Tuning a minibinder against an Actinomycetes DUF4232 protein

The target is a DUF4232 domain-containing protein from Actinomycetes, possibly a single domain of it: MTADLQVSVTPDQGSAGHIGYLIGFTNTGQQSCSMFGYPGVSVVGGGNGTQIGQAADRHDWAHARVVVAPGATVTAGLLAVNIGDNGGPLADLCKVVDADGYRIYPPGNTAAAYVPQRNMKACSSDTHWLQVYPVTSRPLGH

The starting binder has 64 residues: SLLEKFKKFDENEKFQVLSVLKRSDPELFKKALSTIPGFTEKDHDAKVEALEEPILFDRFYKKN

Co-folded model of the target and the binder:
């Protein structure tokens, strides 16, 4: 299934010291597939796929199975606390480092996709600064 | 201390810190929350939910 999915991460909106992202899963295969629950989301760096900091926590929301037809996209939200370049008000809680991108497991999959990000900062501490939401068929930003 | 710095932060800075503490250090979250008169954990959760609406909210994302 992961081999037949294109995974994207799109910044959506920042507000009140948080940044929202939409994780997109596009079915590039010829058969419908289904997803249920949460993607696995972690940040990687060091040029070698090493996980930086804590993986995203699952935010407790109602969710249902979604069917992804060929060519269709489903999304999951990712909410990050804005850590800036140096932590700002979080400086005592979060050692900010450079990162390379996201490692994303589609719901129910053991194979991950890598989504590179330029100029990415991540919290390398054991601080929980990321939350992920269940997949939904709602289009991005609408 | 972190709590002394926290008392001096503005509303958005406090919100950032509370968001991290809730999952990372629940005991310190409760202490920090108590320094804000009249502000409860429900109020904090409501602020988080307000961030969710523009991006994530539809009938499949409604809270139980």
């Amino acid at each position: 299934m992961t081999a037949d999915l294109q995974v994207s991460v799109t910044p959506d909106q920042g507000s009140a010291g948080h940044i929202g992202y939409l994780i997109g899963f596009t079915n590039t295969g010829q058969q419908s597939c289904s997803m249920f629950g949460y993607p696995g989301v972690s940040v990687v760096g060091g040029g070698n796929g090493t996980q930086i900091g804590q993986a995203a926590d699952r935010h407790d929301w109602a969710h249902a199975r979604v069917v992804v037809a060929p060519g269709a996209t489903v999304t999951a939200g990712l909410l990050a606390v804005n850590i800036g370049d140096n932590g700002g008000p979080l400086a005592d809680l979060c050692k900010v480092v450079d990162a390379d991108g996201y490692r994303i497991y589609p719901p129910g999959n053991t194979a991950a996709a890598y989504v590179p990000q330029r100029n990415m900062k991540a919290c390398s501490s054991d601080t929980h600064w990321l939350q992920v939401y269940p997949v939904t068929s709602r289009p991005l930003g609408h | 201390s972190l709590l002394e710095k926290f008392k001096k932060f503005d509303e958005n800075e406090k919100f950032q810190v509370l968001s991290v503490l809730k999952r990372s250090d629940p005991e310190l979250f409760k202490k920090a929350l108590s320094t804000i008169p009249g502000f409860t954990e429900k109020d904090h959760d409501a602020k988080v939910e307000a961030l969710e609406e523009p991006i994530l909210f539809d009938r499949f994302y409604k809270k139980n």

At the outset, the binder's first two helices cover target Pro89, Leu90 and Leu93, with the second extending past target His18 and His128. Its fourth helix lies on strands carrying target Ser15, Gly20 and Tyr133. All structures and effects on binding here are computed, not measured. Substituted residues always belong to the binder, and the residues they touch to the target.

The first design changes arginine 23 to methionine in the second helix. The arginine forms a salt bridge with Asp57, hydrogen-bonds to Gln131 and touches His128. Once methionine is in place, the binder is predicted to bind more tightly, and this becomes the working design. Met23 lies against His128, Trp129 and Gln131, suggesting that nonpolar packing serves this patch better than a charge pair.

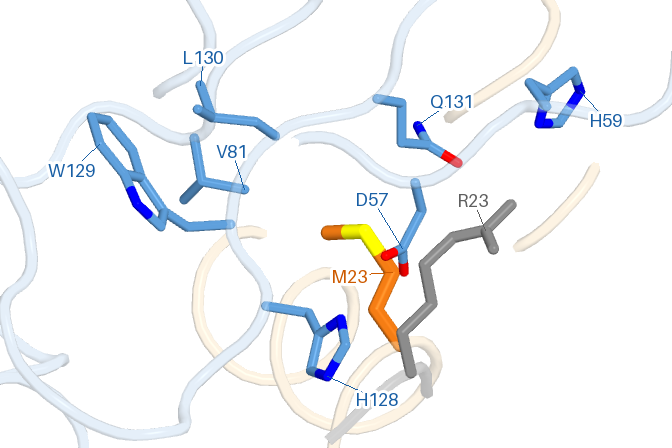
Arginine 23 (gray) to methionine (orange), with target residues including Asp57, His128, Trp129 and Gln131 in blue. These views use one predicted model apiece and draw its polar contacts as dashes; the discussion ignores those that don't recur across predictions.

The next design combines phenylalanine 15 to glutamine, serine 19 to glutamine and leucine 21 to phenylalanine. Phe15 rests on Ala16 and His18, Ser19 hydrogen-bonds to His18, and Leu21 meets Leu93. Adding these substitutions should make binding far weaker, and they are dropped. The binder cannot be placed reliably, so new contacts are unknown and no single substitution can be blamed.

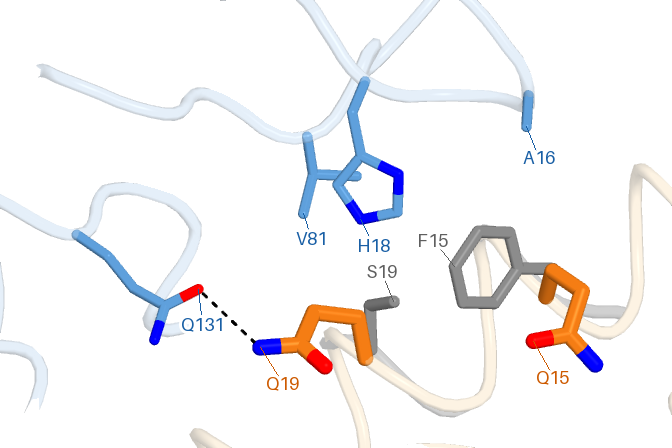
Serine 19 and phenylalanine 15, each to glutamine, near target Ala16, His18, Val81 and Gln131.

Leucine 56 to phenylalanine alters a fourth-helix residue that touches only Trp61 in the working design. Against that design, the variant wins on predicted affinity and is kept. The ring contacts Gly20, Leu22, Gly77, Leu78, Leu79, Tyr133 and Leu140. Glycines have no side chains, so they probably leave a hollow among the leucines that a broad ring fills well.

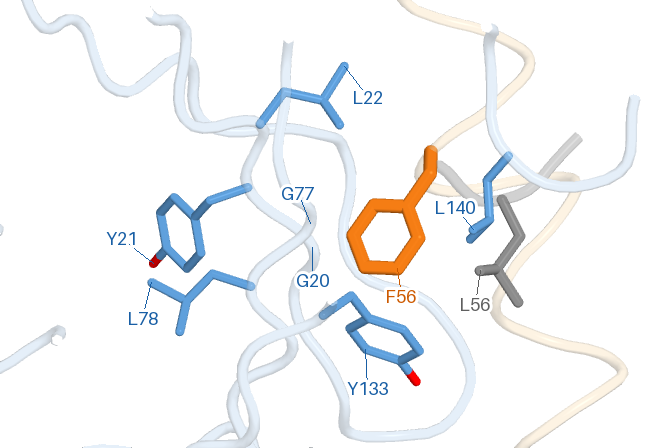
Leucine 56 to phenylalanine among target Gly20, Leu22, Gly77 and Tyr133, with the old binder overlaid on the new pose.

Arginine 59 to phenylalanine replaces a fifth-helix residue that pairs with Asp12, touches Leu22 and hydrogen-bonds to the Pro11 backbone. The predicted consequence is preserved binding, and arginine stays. Phe59 meets Gly141 and His142 instead, so either these contacts compensate or the salt bridge contributes little.

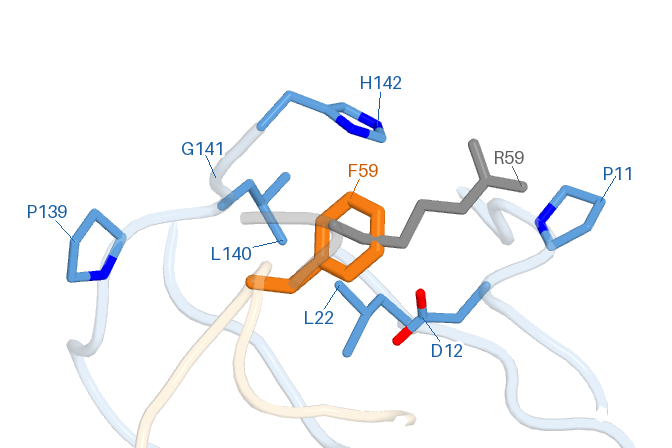
Arginine 59 to phenylalanine, with target Pro11, Asp12, Gly141 and His142.

Glutamate 53 to histidine changes a fourth-helix residue that only grazes His142. With histidine installed, the binder is expected to bind as before, and glutamate remains. His53 finds no lasting partner, consistent with a peripheral position.

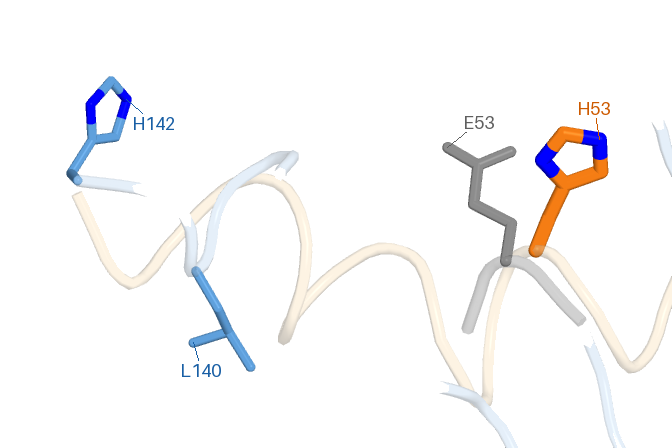
Glutamate 53 to histidine, near target Leu140 and His142.

Phenylalanine 9 to methionine falls in a binder loop, where the ring leans on Pro89. This substitution should make little difference to binding and is not kept. Methionine also reaches Pro89, so a flexible nonpolar chain apparently suffices.

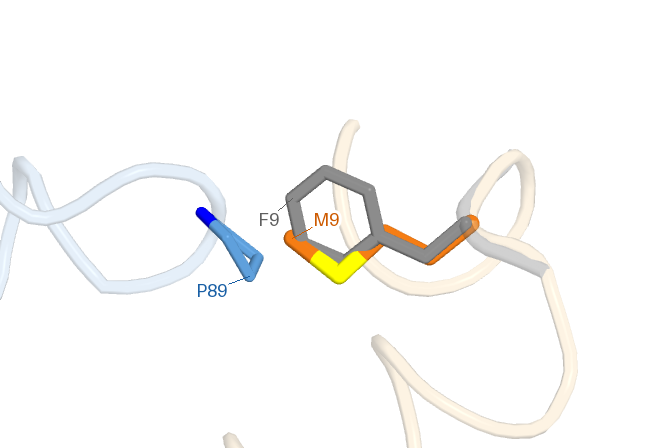
Phenylalanine 9 to methionine, beside target Pro89.

Phenylalanine 15 to tyrosine adds a hydroxyl to the ring resting on Ala16 and His18. Against the working design, the variant loses heavily on predicted affinity and is discarded. Tyrosine keeps both partners, but the binder shifts: its Ser19 loses the bond to His18, and its Leu51 leaves Ser15 and His18. The hydroxyl may be hard to accommodate without disturbing neighboring contacts.

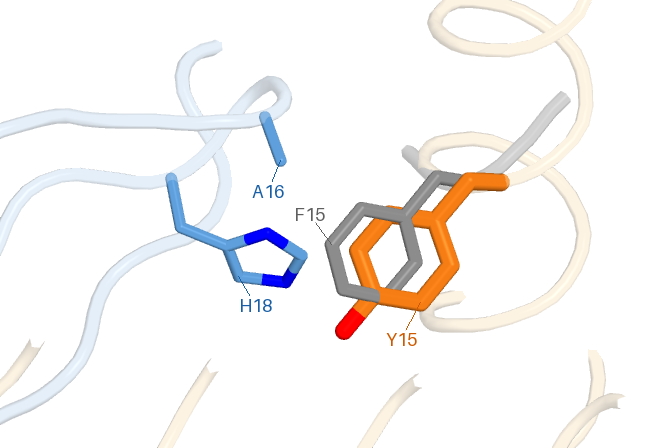
Phenylalanine 15 to tyrosine, beside target Ala16 and His18.

Another design joins glutamine 16 to serine, leucine 51 to phenylalanine and phenylalanine 60 to lysine. Gln16 touches Gly17 and Val81 and hydrogen-bonds to the Asn82 backbone, Leu51 covers Ser15 and His18, and Phe60 meets Leu22 and Thr75. The computed consequence is weakened binding, so none is retained. Ser16 bonds only to the Gly17 backbone, Phe51 adds Leu79, and Lys60 has no stable partner. Lost contacts at 16 or 60 could be responsible, but the effects cannot be separated.

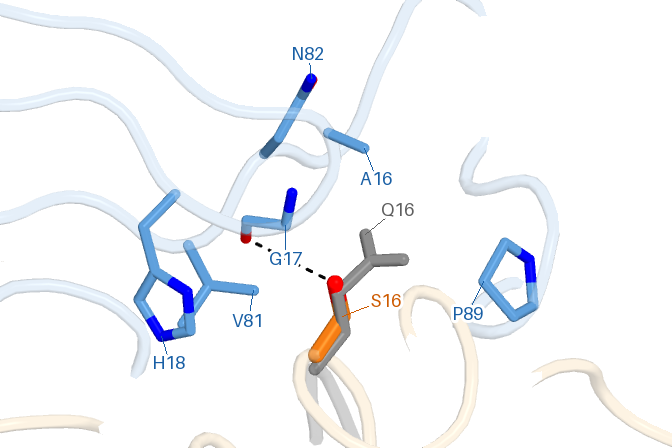
Glutamine 16 to serine, with target Gly17, Val81 and Asn82.

Isoleucine 55 to serine alters a fourth-helix residue lying over Asp12, Ser15 and Gly20. Once serine is in place, the modelled binder holds more loosely, so isoleucine stays. Ser55 makes no consistent contact, and the binder's Phe56 loses Gly77, Leu78 and Tyr133 while gaining Asp12. Isoleucine's bulk probably both covers the strands and helps seat the adjacent ring.

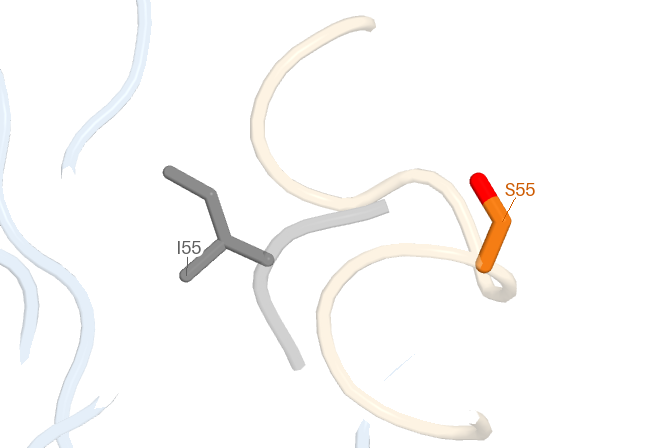
Isoleucine 55 to serine, with the old binder overlaid on the new pose and no target residue near enough to draw.

Serine 24 to lysine replaces a second-helix residue that touches Thr127 and hydrogen-bonds to the His128 backbone. Adding lysine should make binding much weaker, and it is rejected. No dependable arrangement of the complex emerges, though a long, charged chain plausibly cannot fit where serine approaches the target backbone.

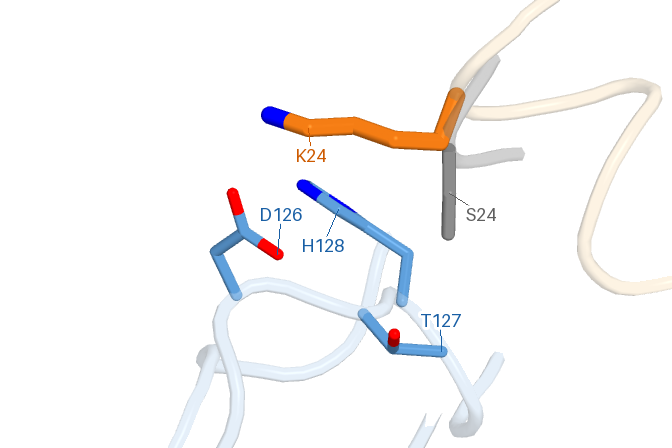
Serine 24 to lysine, near target Asp126, Thr127 and His128.

Serine 19 to threonine adds a methyl group beside the hydroxyl that bonds to His18. The variant ties with the working design on predicted affinity and is set aside. Threonine keeps the bond and presses against His18 and Val81, but the binder's Arg59 loses Pro11 and Asp12, possibly offsetting any gain.

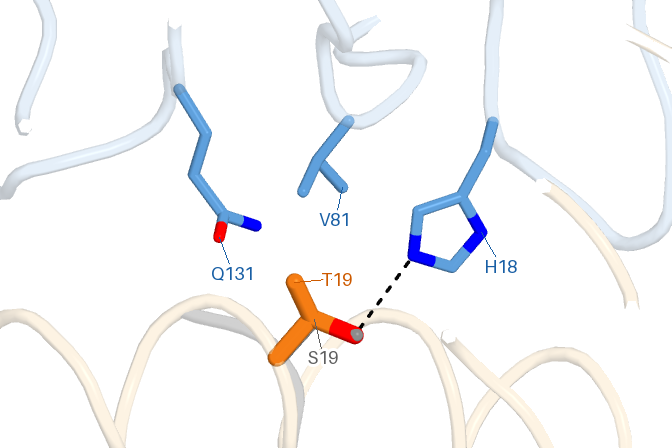
Serine 19 to threonine, with target His18, Val81 and Gln131.

Valine 48 to leucine enlarges a fourth-helix residue that skims His59, Leu79 and Tyr133. The expected consequence is unchanged binding, and valine stays. Leucine merely brushes His59, Leu79 and Gln131, apparently still too distant to pack firmly.

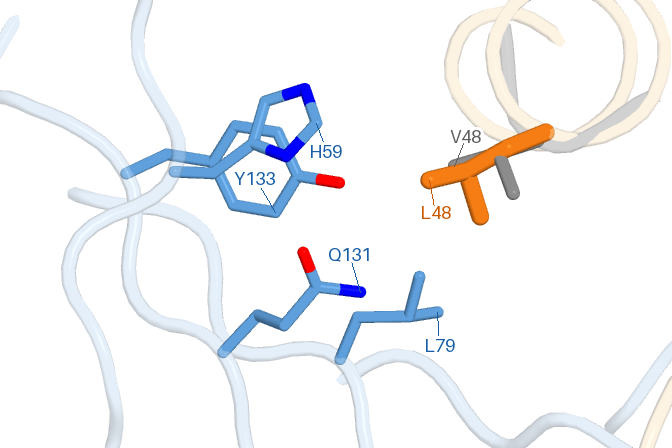
Valine 48 to leucine, near target His59, Leu79, Gln131 and Tyr133.

Tyrosine 61 to tryptophan swaps a fifth-helix ring that rests on Pro139. With tryptophan in place, the binder is predicted to bind as before, and tyrosine remains. The new ring has no persistent contact, suggesting that the Pro139 interaction matters little.

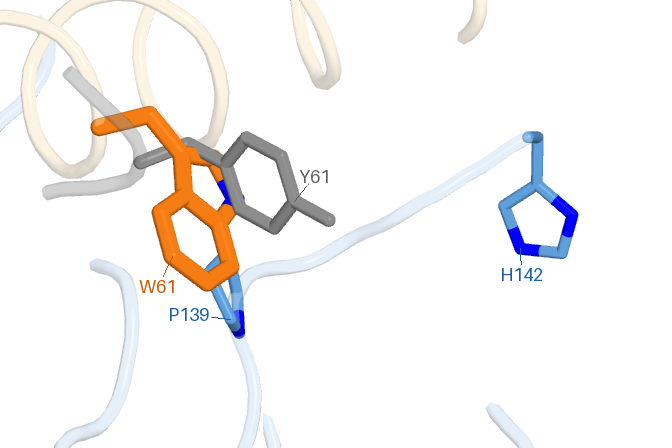
Tyrosine 61 to tryptophan, near target Pro139 and His142.

Glutamine 16 to asparagine shortens the side chain that touches Gly17 and Val81 and bonds to the Asn82 backbone. This substitution should weaken binding and is dropped. Asn16 still touches Gly17 and Val81 but bonds to the Gly17 backbone instead. Serine also misses Asn82, so glutamine's reach seems to matter.

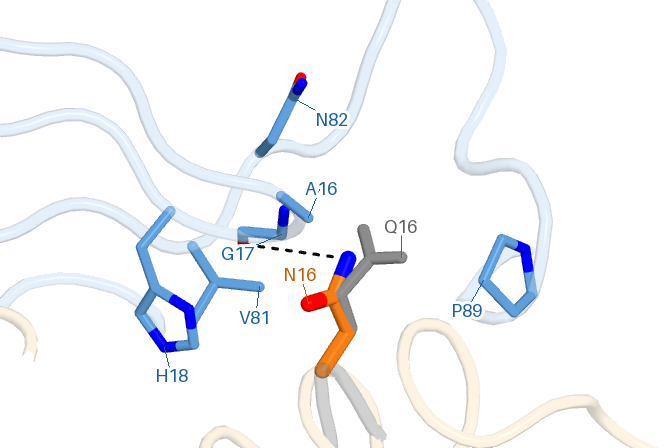
Glutamine 16 to asparagine, with target Gly17, Val81 and Asn82.

Glutamate 13 to glutamine neutralizes a second-helix residue lying against Pro89. Compared with the working design, the variant is level on computed affinity and is not carried forward. The Pro89 contact persists, so it probably depends on the side chain's carbons more than its charge.

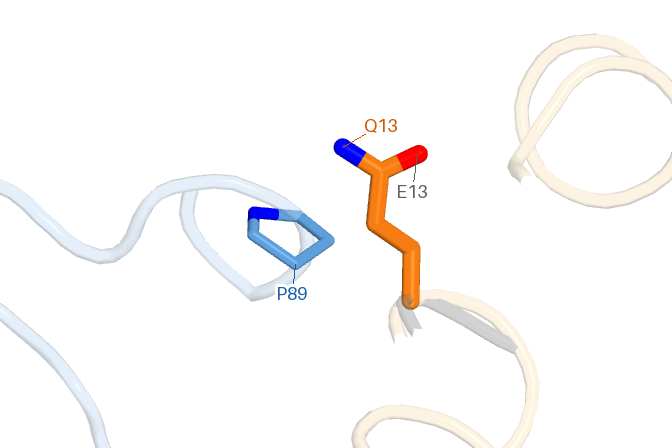
Glutamate 13 to glutamine, beside target Pro89.

The next design combines serine 19 to phenylalanine, proline 54 to arginine and arginine 59 to glutamate. Ser19 bonds to His18, Pro54 has no regular partner, and Arg59 engages Pro11, Asp12 and Leu22. The predicted consequence is strengthened binding, and all three enter the working design. Phe19 spreads over His18, Leu79 and Gln131. Arg54 touches Ser15 and hydrogen-bonds through its own backbone to His142, while Glu59 loses steady contact. Added ring packing and the removal of a proline from a helix could each help, but neither is tested alone.

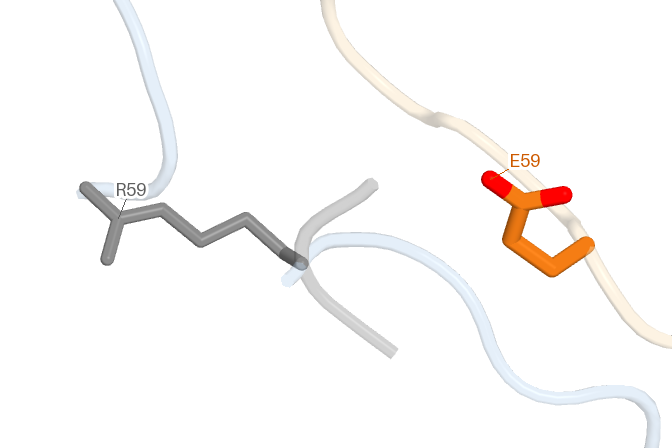
Arginine 59 to glutamate, with the old binder overlaid on the new pose and no target residue near enough to draw.

Phenylalanine 19 to tryptophan enlarges the ring covering His18, Leu79 and Gln131. Once tryptophan is introduced, the binder is expected to bind about as well, so phenylalanine stays. Trp19 adds Val81, Trp129 and Leu130, but the binder's Val20 loses Trp129, so the larger ring may partly take over its neighbor's packing.

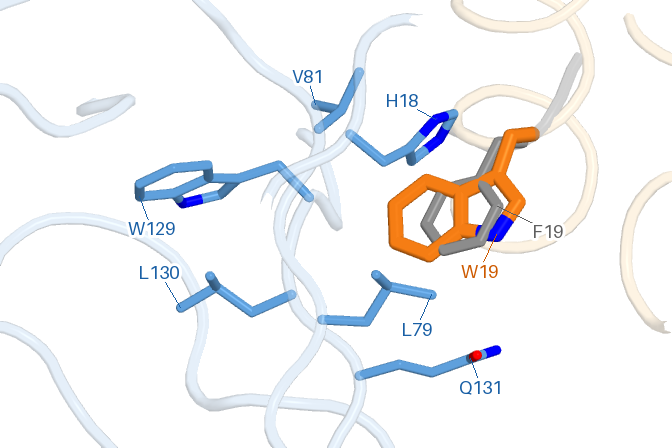
Phenylalanine 19 to tryptophan, among target His18, Leu79, Val81, Trp129, Leu130 and Gln131.

The best design carries Phe19, Met23, Arg54, Phe56 and Glu59. Its interface is modelled with confidence, and it is predicted to bind far better than the starting binder: SLLEKFKKFDENEKFQVLFVLKMSDPELFKKALSTIPGFTEKDHDAKVEALEERIFFDEFYKKN

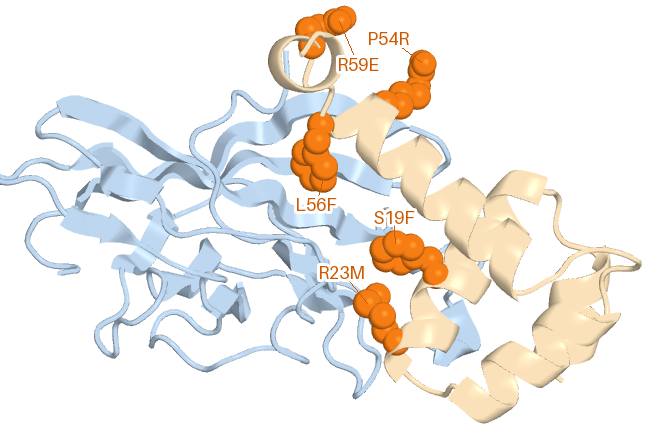
The whole final complex, with the target pale blue, the binder pale orange and the substituted side chains as orange spheres.

The predictions favor an interface carried by the binder's second and fourth helices. On the second, they favor phenylalanine at 15 against target Ala16 and His18, a glutamine at 16 that reaches the target's Asn82 backbone, methionine at 23 beside target Trp129, and a small hydrogen-bonding serine at 24. On the fourth, they favor nonpolar bulk over the target's strands, with isoleucine at 55 and phenylalanine at 56. Phenylalanine and tryptophan serve equally at 19, though the evidence for a ring there comes only together with binder Arg54 and Glu59.

Binder positions 9, 13, 48, 53, 59 and 61 tolerate the single substitutions tried, and the salt bridges to target Asp57 and Asp12 appear dispensable. The predictions argue against adding a hydroxyl to the ring at 15, shortening the side chain at 16, placing a long charged residue at 24, or making 55 small and polar.